# Minibinder swaps against a putative nucleic acid-binding protein

The target is a putative nucleic acid-binding protein from Chitinophagaceae.

Target sequence: MKVFLDINIVLDFLLKRPSFDDEAMDIFKLLYKKEIDGYLSAVSYTQIGYYLQKYVGKPAAKEILRDLNKLFTTVTVDNRVLEEALDSAIKDFDDAVQYASALSVSNLYCIITRDKKDFKSSQIIIQSPKEFINAFNH

Starting binder: MKKIKFDKEFLKNNKKEYKKFLKELDENVPEAKTEEELADLMIRAFIGLLRLIAKNDDEDEIEYFFKKLKKIIDKIEKKLKK

Folding the sequences together gives this model.
């Protein structure tokens, strides 16, 4: 089962936003156990790395990014993905790039996000962490 | 509150270091008095999660540490909600 993670599932922790979801922890456990195949845009990696190095410094951030690279499959962002994002009805450009990246993943089950309104007219199933875990467990 | 270092030796090849990390994290929760301090502990817990799930160690051992980390995160979240 292939799932694409909205970067905000990770960034909310790193930006000190007081929002936590037990189901997000369970998603990370499923990723570790290889019960789901997790996908991230290449842009998400650079943004995560930017905030990590501010908190832990460059050497530690680099090691954590290697850890993430073992966990996720990175989706490339080429000219076609960018043009699709630029033409998108999605207001936030970073979200538009993520959505366009997700469209390039064959047989993608869903995008997991806490902010479903940003993906309103999606061709792909959009689920919150809670919705995904509830469906996965029944 | 003590500063937890996340250098390249952190979590590498050593569950002893992860046990130490969890102990220090848990001990800092009652010491945190502000939302900023609690958010800082949540960031540290999340970084610990990323390092845990990237390990190639025994699945039962990782499950044990995951459950302990989740309990600490629940404590932090409860204090944040007041």
């Amino acid at each position: 089962m292939k799932v694409f993670l909205d970067i905000n599932i990770v960034l909310d922790f790193l930006l000190k936003r007081p929002s936590f979801d037990d189901e997000a922890m369970d998603i990370f456990k499923l990723l570790y156990k290889k019960e789901i195949d997790g996908y991230l845009s290449a842009v998400s990696y650079t943004q995560i790395g930017y905030y990590l190095q501010k908190y832990v410094g460059k050497p530690a951030a680099k090691e954590i990014l290697r850890d993430l690279n073992k966990l996720f499959t990175t989706v490339t962002v080429d000219n076609r993905v960018l043009e699709e994002a630029l033409d998108s009805a999605i207001k936030d450009f970073d979200d538009a790039v993520q959505y366009a990246s997700a469209l390039s993943v064959s047989n993608l089950y869903c995008i997991i996000t806490r902010d479903k309104k940003d993906f309103k007219s999606s061709q792909i199933i959009i689920q919150s962490p809670k919705e995904f875990i509830n469906a996965f467990n029944h | 509150m003590k500063k937890i270092k996340f250098d390249k030796e952190f979590l590498k090849n050593n569950k002893k270091e992860y046990k130490k990390f969890l102990k220090e994290l848990d001990e800092n929760v009652p010491e945190a008095k502000t939302e900023e301090e609690l958010a800082d502990l949540m960031i540290r817990a999340f970084i610990g999660l990323l390092r845990l799930i990237a390990k190639n160690d025994d699945e039962d051992e990782i499950e044990y540490f995951f459950k302990k980390l989740k309990k600490i995160i629940d404590k932090i979240e409860k204090k944040l909600k007041k």

All structures and binding effects are model predictions, presumably reasonable guesses, and none is measured.

## D40W

Consider D40W in binder helix 2. Relative to the current lead, here the starting design, predicted affinity is lowered. The aspartate hydrogen-bonds to target Y55 and rests against it. The mutant cannot be placed reliably, perhaps because tryptophan is too bulky here, and is dropped.

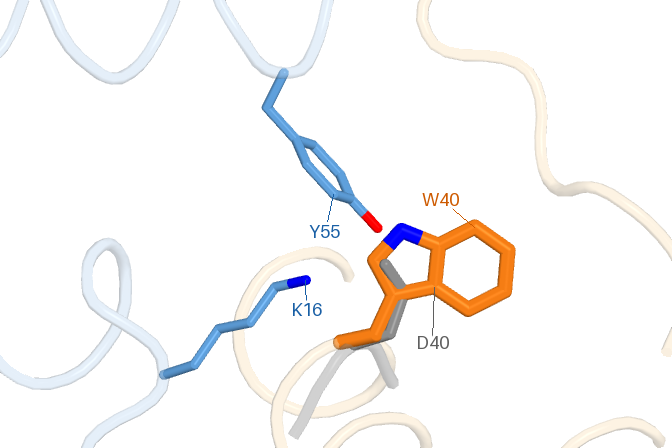
D40W laid onto the earlier pose near target K16 and Y55, with the old side chain gray, the new one orange and target residues blue. Here and below, any dashes link polar atoms that lie close in one sampled model; the text goes by what most predictions agree on, which may be fewer bonds.

## F46S and E77Q

With F46S and E77Q in the binder, predicted affinity rises, giving a new lead. In helix 2, the phenylalanine contacts target V10, F13 and F28, whereas serine hydrogen-bonds to the F13 backbone and touches L14. In helix 3, glutamine keeps little of the glutamate's contact with target F20. A small polar residue may suit the exposed backbone, but neither swap is isolated.

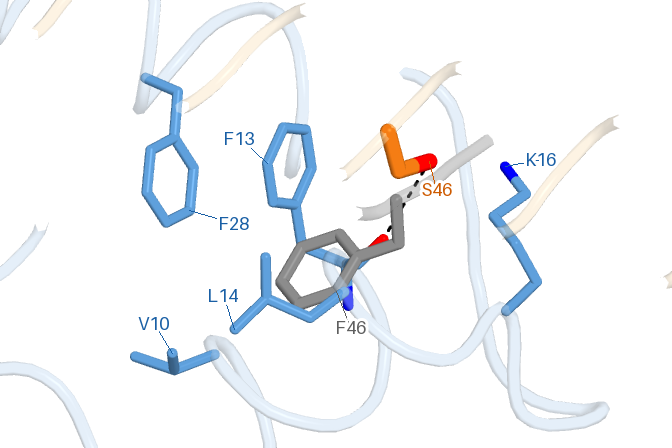
F46S with target V10, F13, L14, K16 and F28.

## E63P

The predicted effect of E63P on binding is a reduction, so the lead stands. This helix 3 glutamate forms a salt bridge with target K29 and a hydrogen bond with Y32. Proline can form neither and probably distorts the helix. The mutant's placement is uncertain.

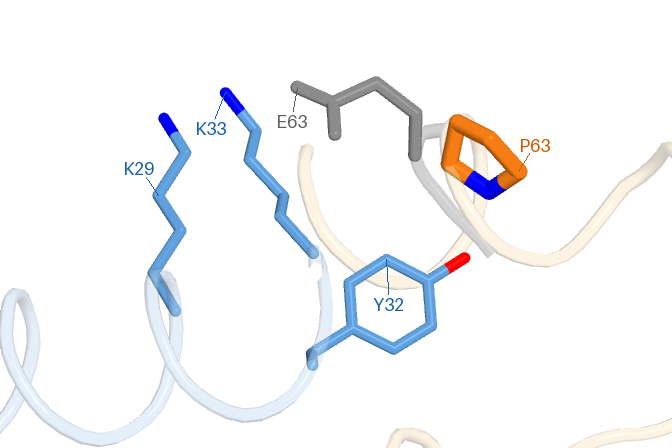
E63P with target K29, Y32 and K33.

## L49A

The L49A mutant is predicted to be affinity-reducing and is discarded. The helix 2 leucine lies against target F13 and M25. Alanine probably leaves this hydrophobic patch underfilled, and no dependable binding arrangement emerges.

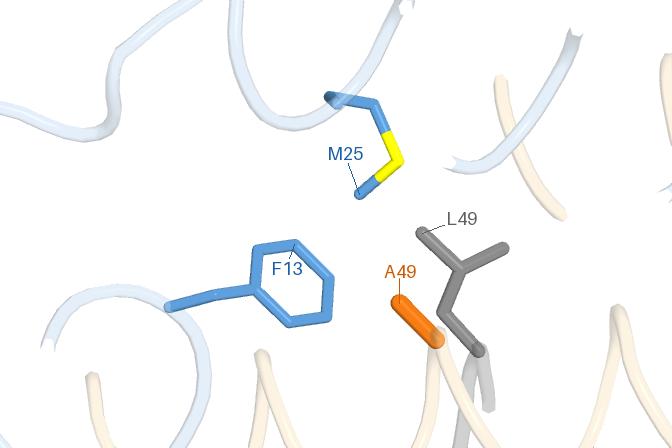
L49A with target F13 and M25.

## L11E, R44K and L49K

Consider L11E, R44K and L49K together. Predicted affinity is greatly lowered, and the lead stays. Beforehand, binder L11 contacts target P59, A60 and E63, binder R44 grazes target Y55, and binder L49 covers target F13 and M25. The mutant has no well-defined placement. Charging two hydrophobic contact residues is a plausible cause, though the effects cannot be separated.

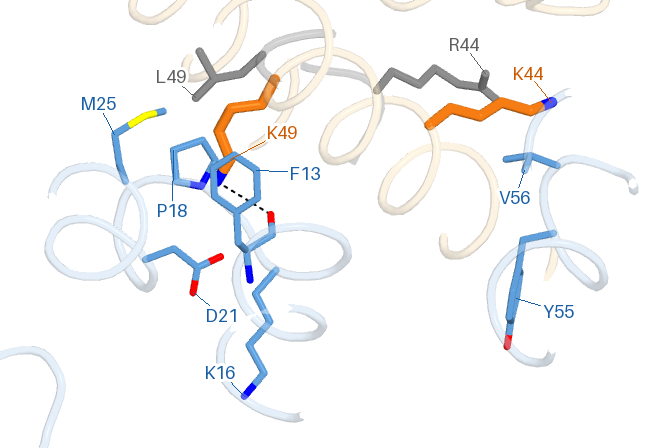
L49K and R44K with target residues including F13, M25, Y55 and V56.

## M42N

When M42N enters helix 2, predicted affinity rises and the mutant becomes the lead. The methionine has no persistent target contact by this stage. Asparagine hydrogen-bonds to the backbone of target P18 and touches F20, while binder E35 and A39 also reach P18. The amide appears well suited to this loop's exposed backbone.

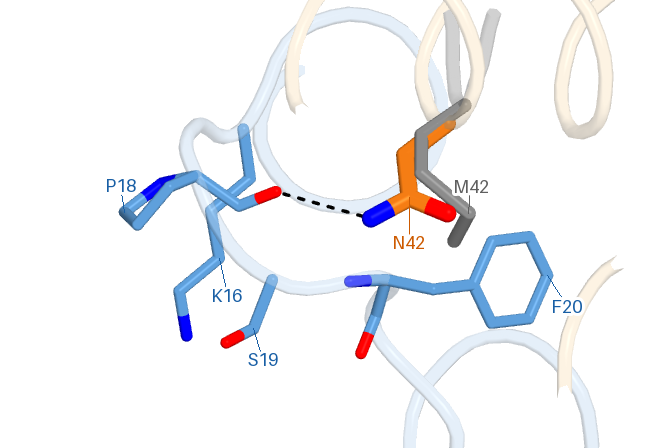
M42N with target K16, P18, S19 and F20.

## F66I

The predicted effect of F66I is an improvement, and the swap is kept. This helix 3 position trades contacts with target M25 and K29 for one with Y32. Binder M1 and K3 also reach target Y55, with K3 touching K54 as well. The smaller hydrophobic side chain may let the binder settle more favorably.

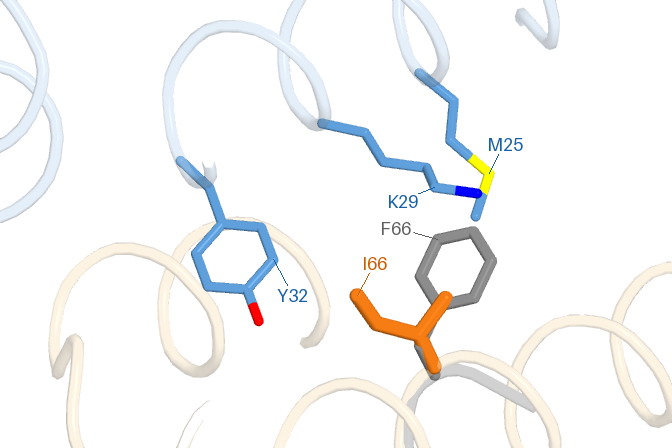
F66I with target M25, K29 and Y32.

## I4L

The I4L mutant is classed as strongly affinity-reducing in the prediction and is set aside. Binder I4, in the N-terminal loop, shares a backbone hydrogen bond with target Y55. Leucine makes no lasting contact, and binder M1 and K3 disengage too. Isoleucine's branching may favor the extended backbone that this arrangement uses.

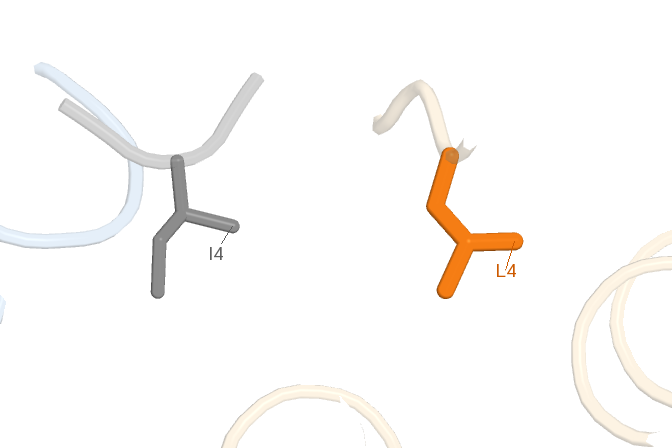
I4L with the old binder laid onto the new pose and no target residue close enough to draw.

## K3Y, L11R and N42T

Consider K3Y, L11R and N42T. Predicted affinity is sharply lowered, leaving the lead unchanged. The binder shifts, and position 3 leaves target K54 and Y55. Threonine at 42 loses the hydrogen bonds to target R17 and P18. Arginine at 11 trades contacts with target P59 and A60 for a salt bridge to target E63, which apparently cannot offset the losses.

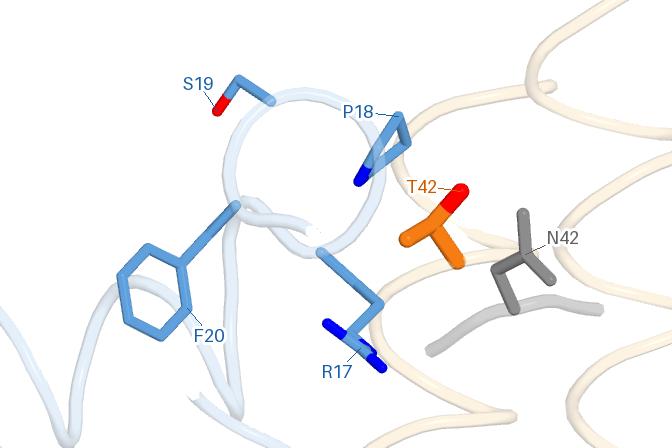
N42T with target R17, P18, S19 and F20.

## K3Q, S46R and Q77K

With K3Q, S46R and Q77K, predicted affinity falls and the lead remains. Both new basic residues form salt bridges with target D22, and arginine retains the hydrogen bond to the target F13 backbone. However, position 3 releases target K54 and Y55, and binder E35 and A39 leave target P18. The contacts do not clearly explain the net loss.

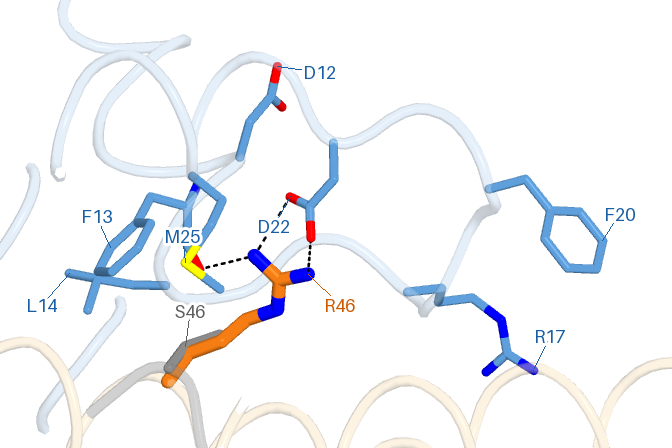
S46R with target residues including F13, L14, R17 and D22.

## A39I

The predicted effect of A39I is a reduction, and the mutant is not retained. This helix 2 alanine sits against target R17 and P18, whereas isoleucine meets target Y55 in a shifted pose. Binder M1 and K3 lose their contacts around Y55, which may outweigh the new packing.

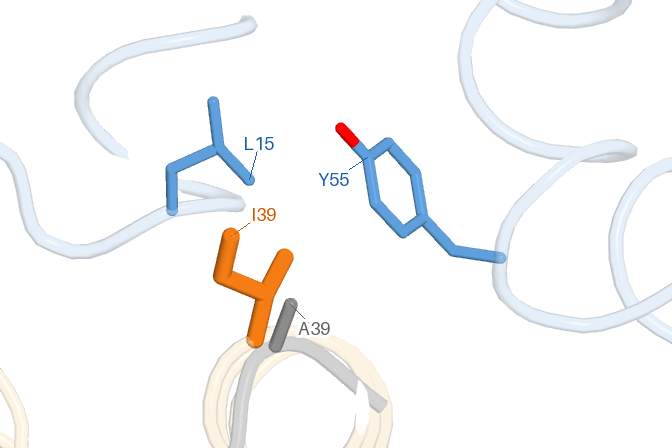
A39I with target L15 and Y55, the old binder laid onto the new pose.

## D40A and R44H

The D40A and R44H mutant is predicted to be affinity-reducing, so the lead is unchanged. Neither original residue now contacts the target consistently. After a shift, alanine touches target Y55 and histidine touches V56. Possible costs are the release of binder M1 and K3 and the approach of binder K8 to the like-charged target R66.

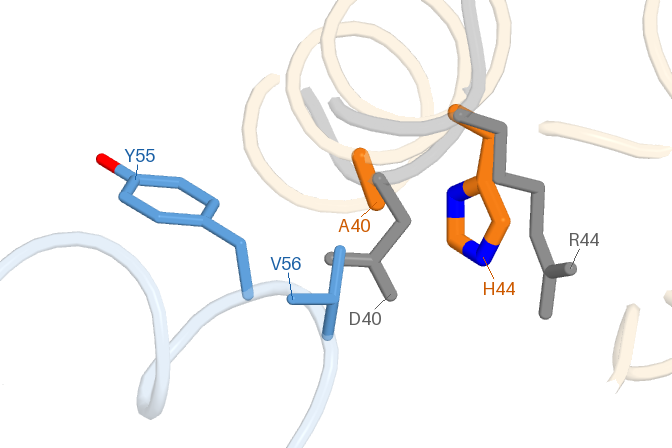
D40A and R44H with target Y55 and V56, the old binder laid onto the new pose.

## I4L, A39I and I47G

Consider I4L, A39I and I47G together. Predicted affinity is raised, and all three swaps carry forward. The binder shifts: position 4 releases target Y55, I39 meets it, and binder F6 contacts target A60, E63 and I64. At helix 2 position 47, packing against target I64 gives way to faint contact with I64 and D67.

I4L and A39I each lower predicted affinity alone, so their effects depend on context. Glycine may make room for the shifted pose, but I47G is never tested by itself.

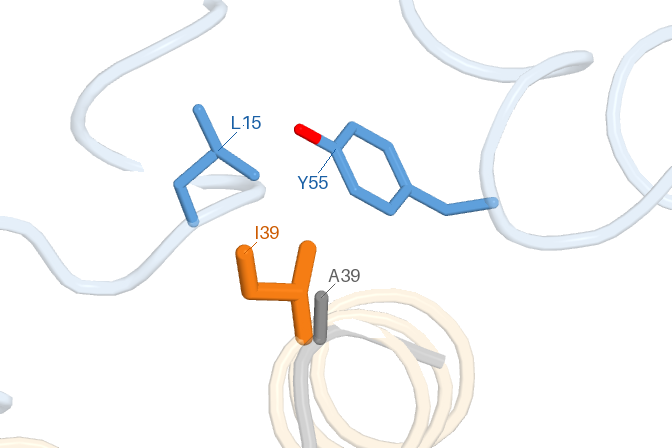
A39I with target L15 and Y55, the old binder laid onto the new pose.

## A54H and N56W

When A54H and N56W are introduced, predicted affinity falls steeply, and both are dropped. Position 54 moves from target D67 to L71, while loop position 56 loses its light touch on target Y32 and K34. Binder I53 leaves target L71, and binder E59 leaves target Y32. The larger side chains may crowd this end of helix 2.

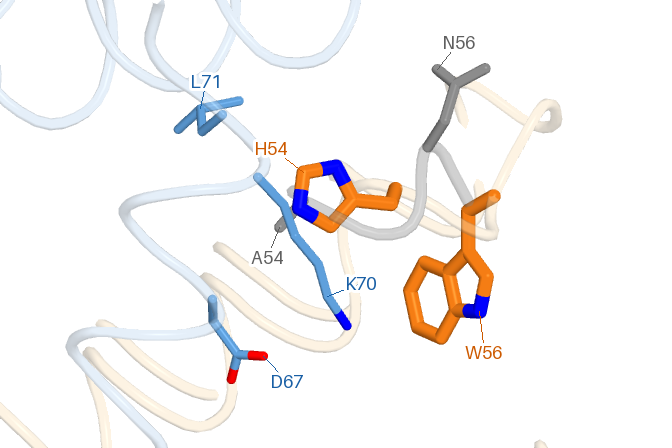
A54H and N56W with target D67, K70 and L71, the old binder laid onto the new pose.

## D7E, R51F and E59D

The predicted effect of D7E, R51F and E59D is a large reduction, and the lead holds. Binder D7 only brushes target E63, but binder R51 forms salt bridges with target E63 and D67, and binder E59 with target K33. The mutant cannot be positioned with confidence. Phenylalanine cannot pair with acids and aspartate has less reach than glutamate, so either swap could contribute.

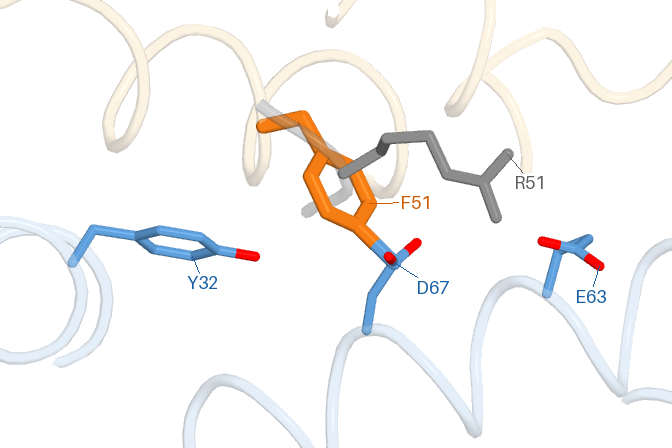
R51F with target Y32, E63 and D67.

## L50V

The L50V mutant is predicted to be strongly affinity-reducing and is discarded. Valine keeps the leucine's contacts with target D67 and L68 and adds F13, so local contacts explain little. Elsewhere, binder S46, A54 and I66 lose target K16, D67 and F20, respectively. A shorter side chain that favors helices less may unsettle helix 2.

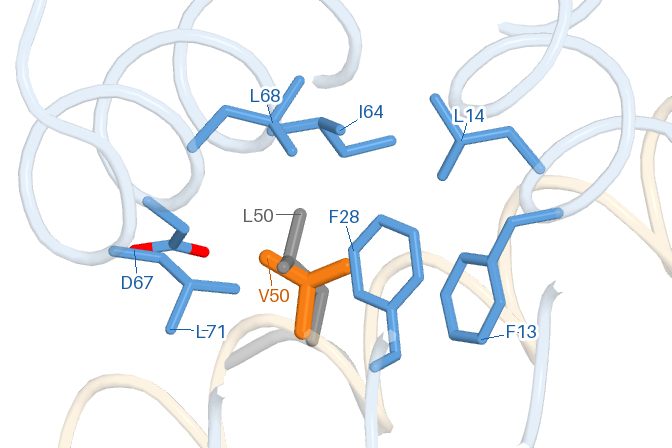
L50V with target residues including F13, D67 and L68.

## E63I

Consider E63I in the binder. Predicted affinity is greatly lowered, and the lead stays. The glutamate hydrogen-bonds to target Y32, whereas isoleucine finds no stable partner. Binder S46 also loses its hydrogen bond to target K16. Together with E63P, this suggests that the position needs a polar partner for the tyrosine.

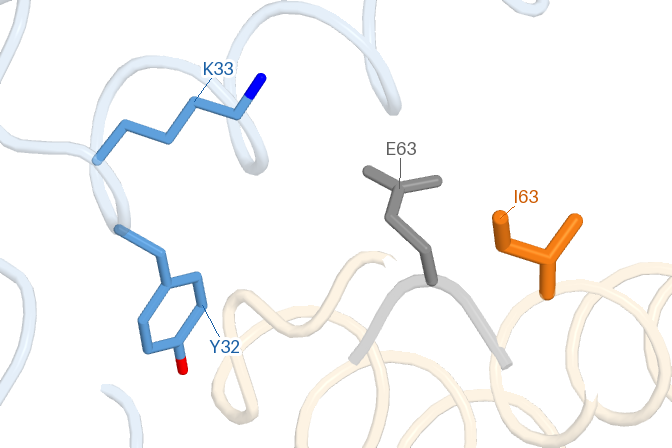
E63I with target Y32 and K33.

## Final design

The best design carries I4L, A39I, M42N, F46S, I47G, F66I and E77Q. It has a confidently modelled interface and far better predicted binding than the start.

Final binder: MKKLKFDKEFLKNNKKEYKKFLKELDENVPEAKTEEELIDLNIRASGGLLRLIAKNDDEDEIEYFIKKLKKIIDKIQKKLKK

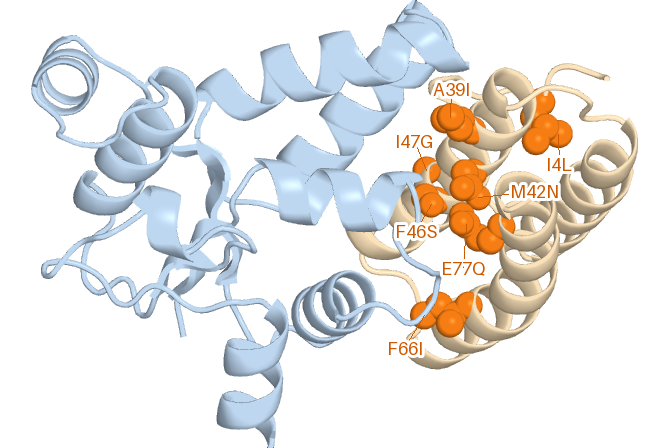
The final complex, with the target pale blue, the binder pale orange and changed side chains as orange spheres.

## What the predictions favor

The predictions favor a hydrophobic center on helix 2. Binder L49 covers target F13 and M25, and binder L50 meets target D67 and L68. Shortening either leucine lowers predicted affinity. Binder I39 and I43 contact target Y55, binder F6 lies against target I64, and binder I66 rests on target F20 and M25.

Small polar side chains are favored beside the target's exposed backbone, with binder N42 hydrogen-bonding to target L15 and binder S46 to target F13 and L14. At the edges, binder R51 pairs with target E63 and D67, binder E59 with target K33, and binder E63 with target Y32.

The modelled results argue against tryptophan at binder position 40 and proline or isoleucine at 63. With less certainty, because these swaps come in groups, they also disfavor charge at 49, added bulk at 54 and 56, and loss of the arginine at 51. Extra salt bridges do not ensure a predicted gain, and I4L and A39I are favored only in the combination with I47G.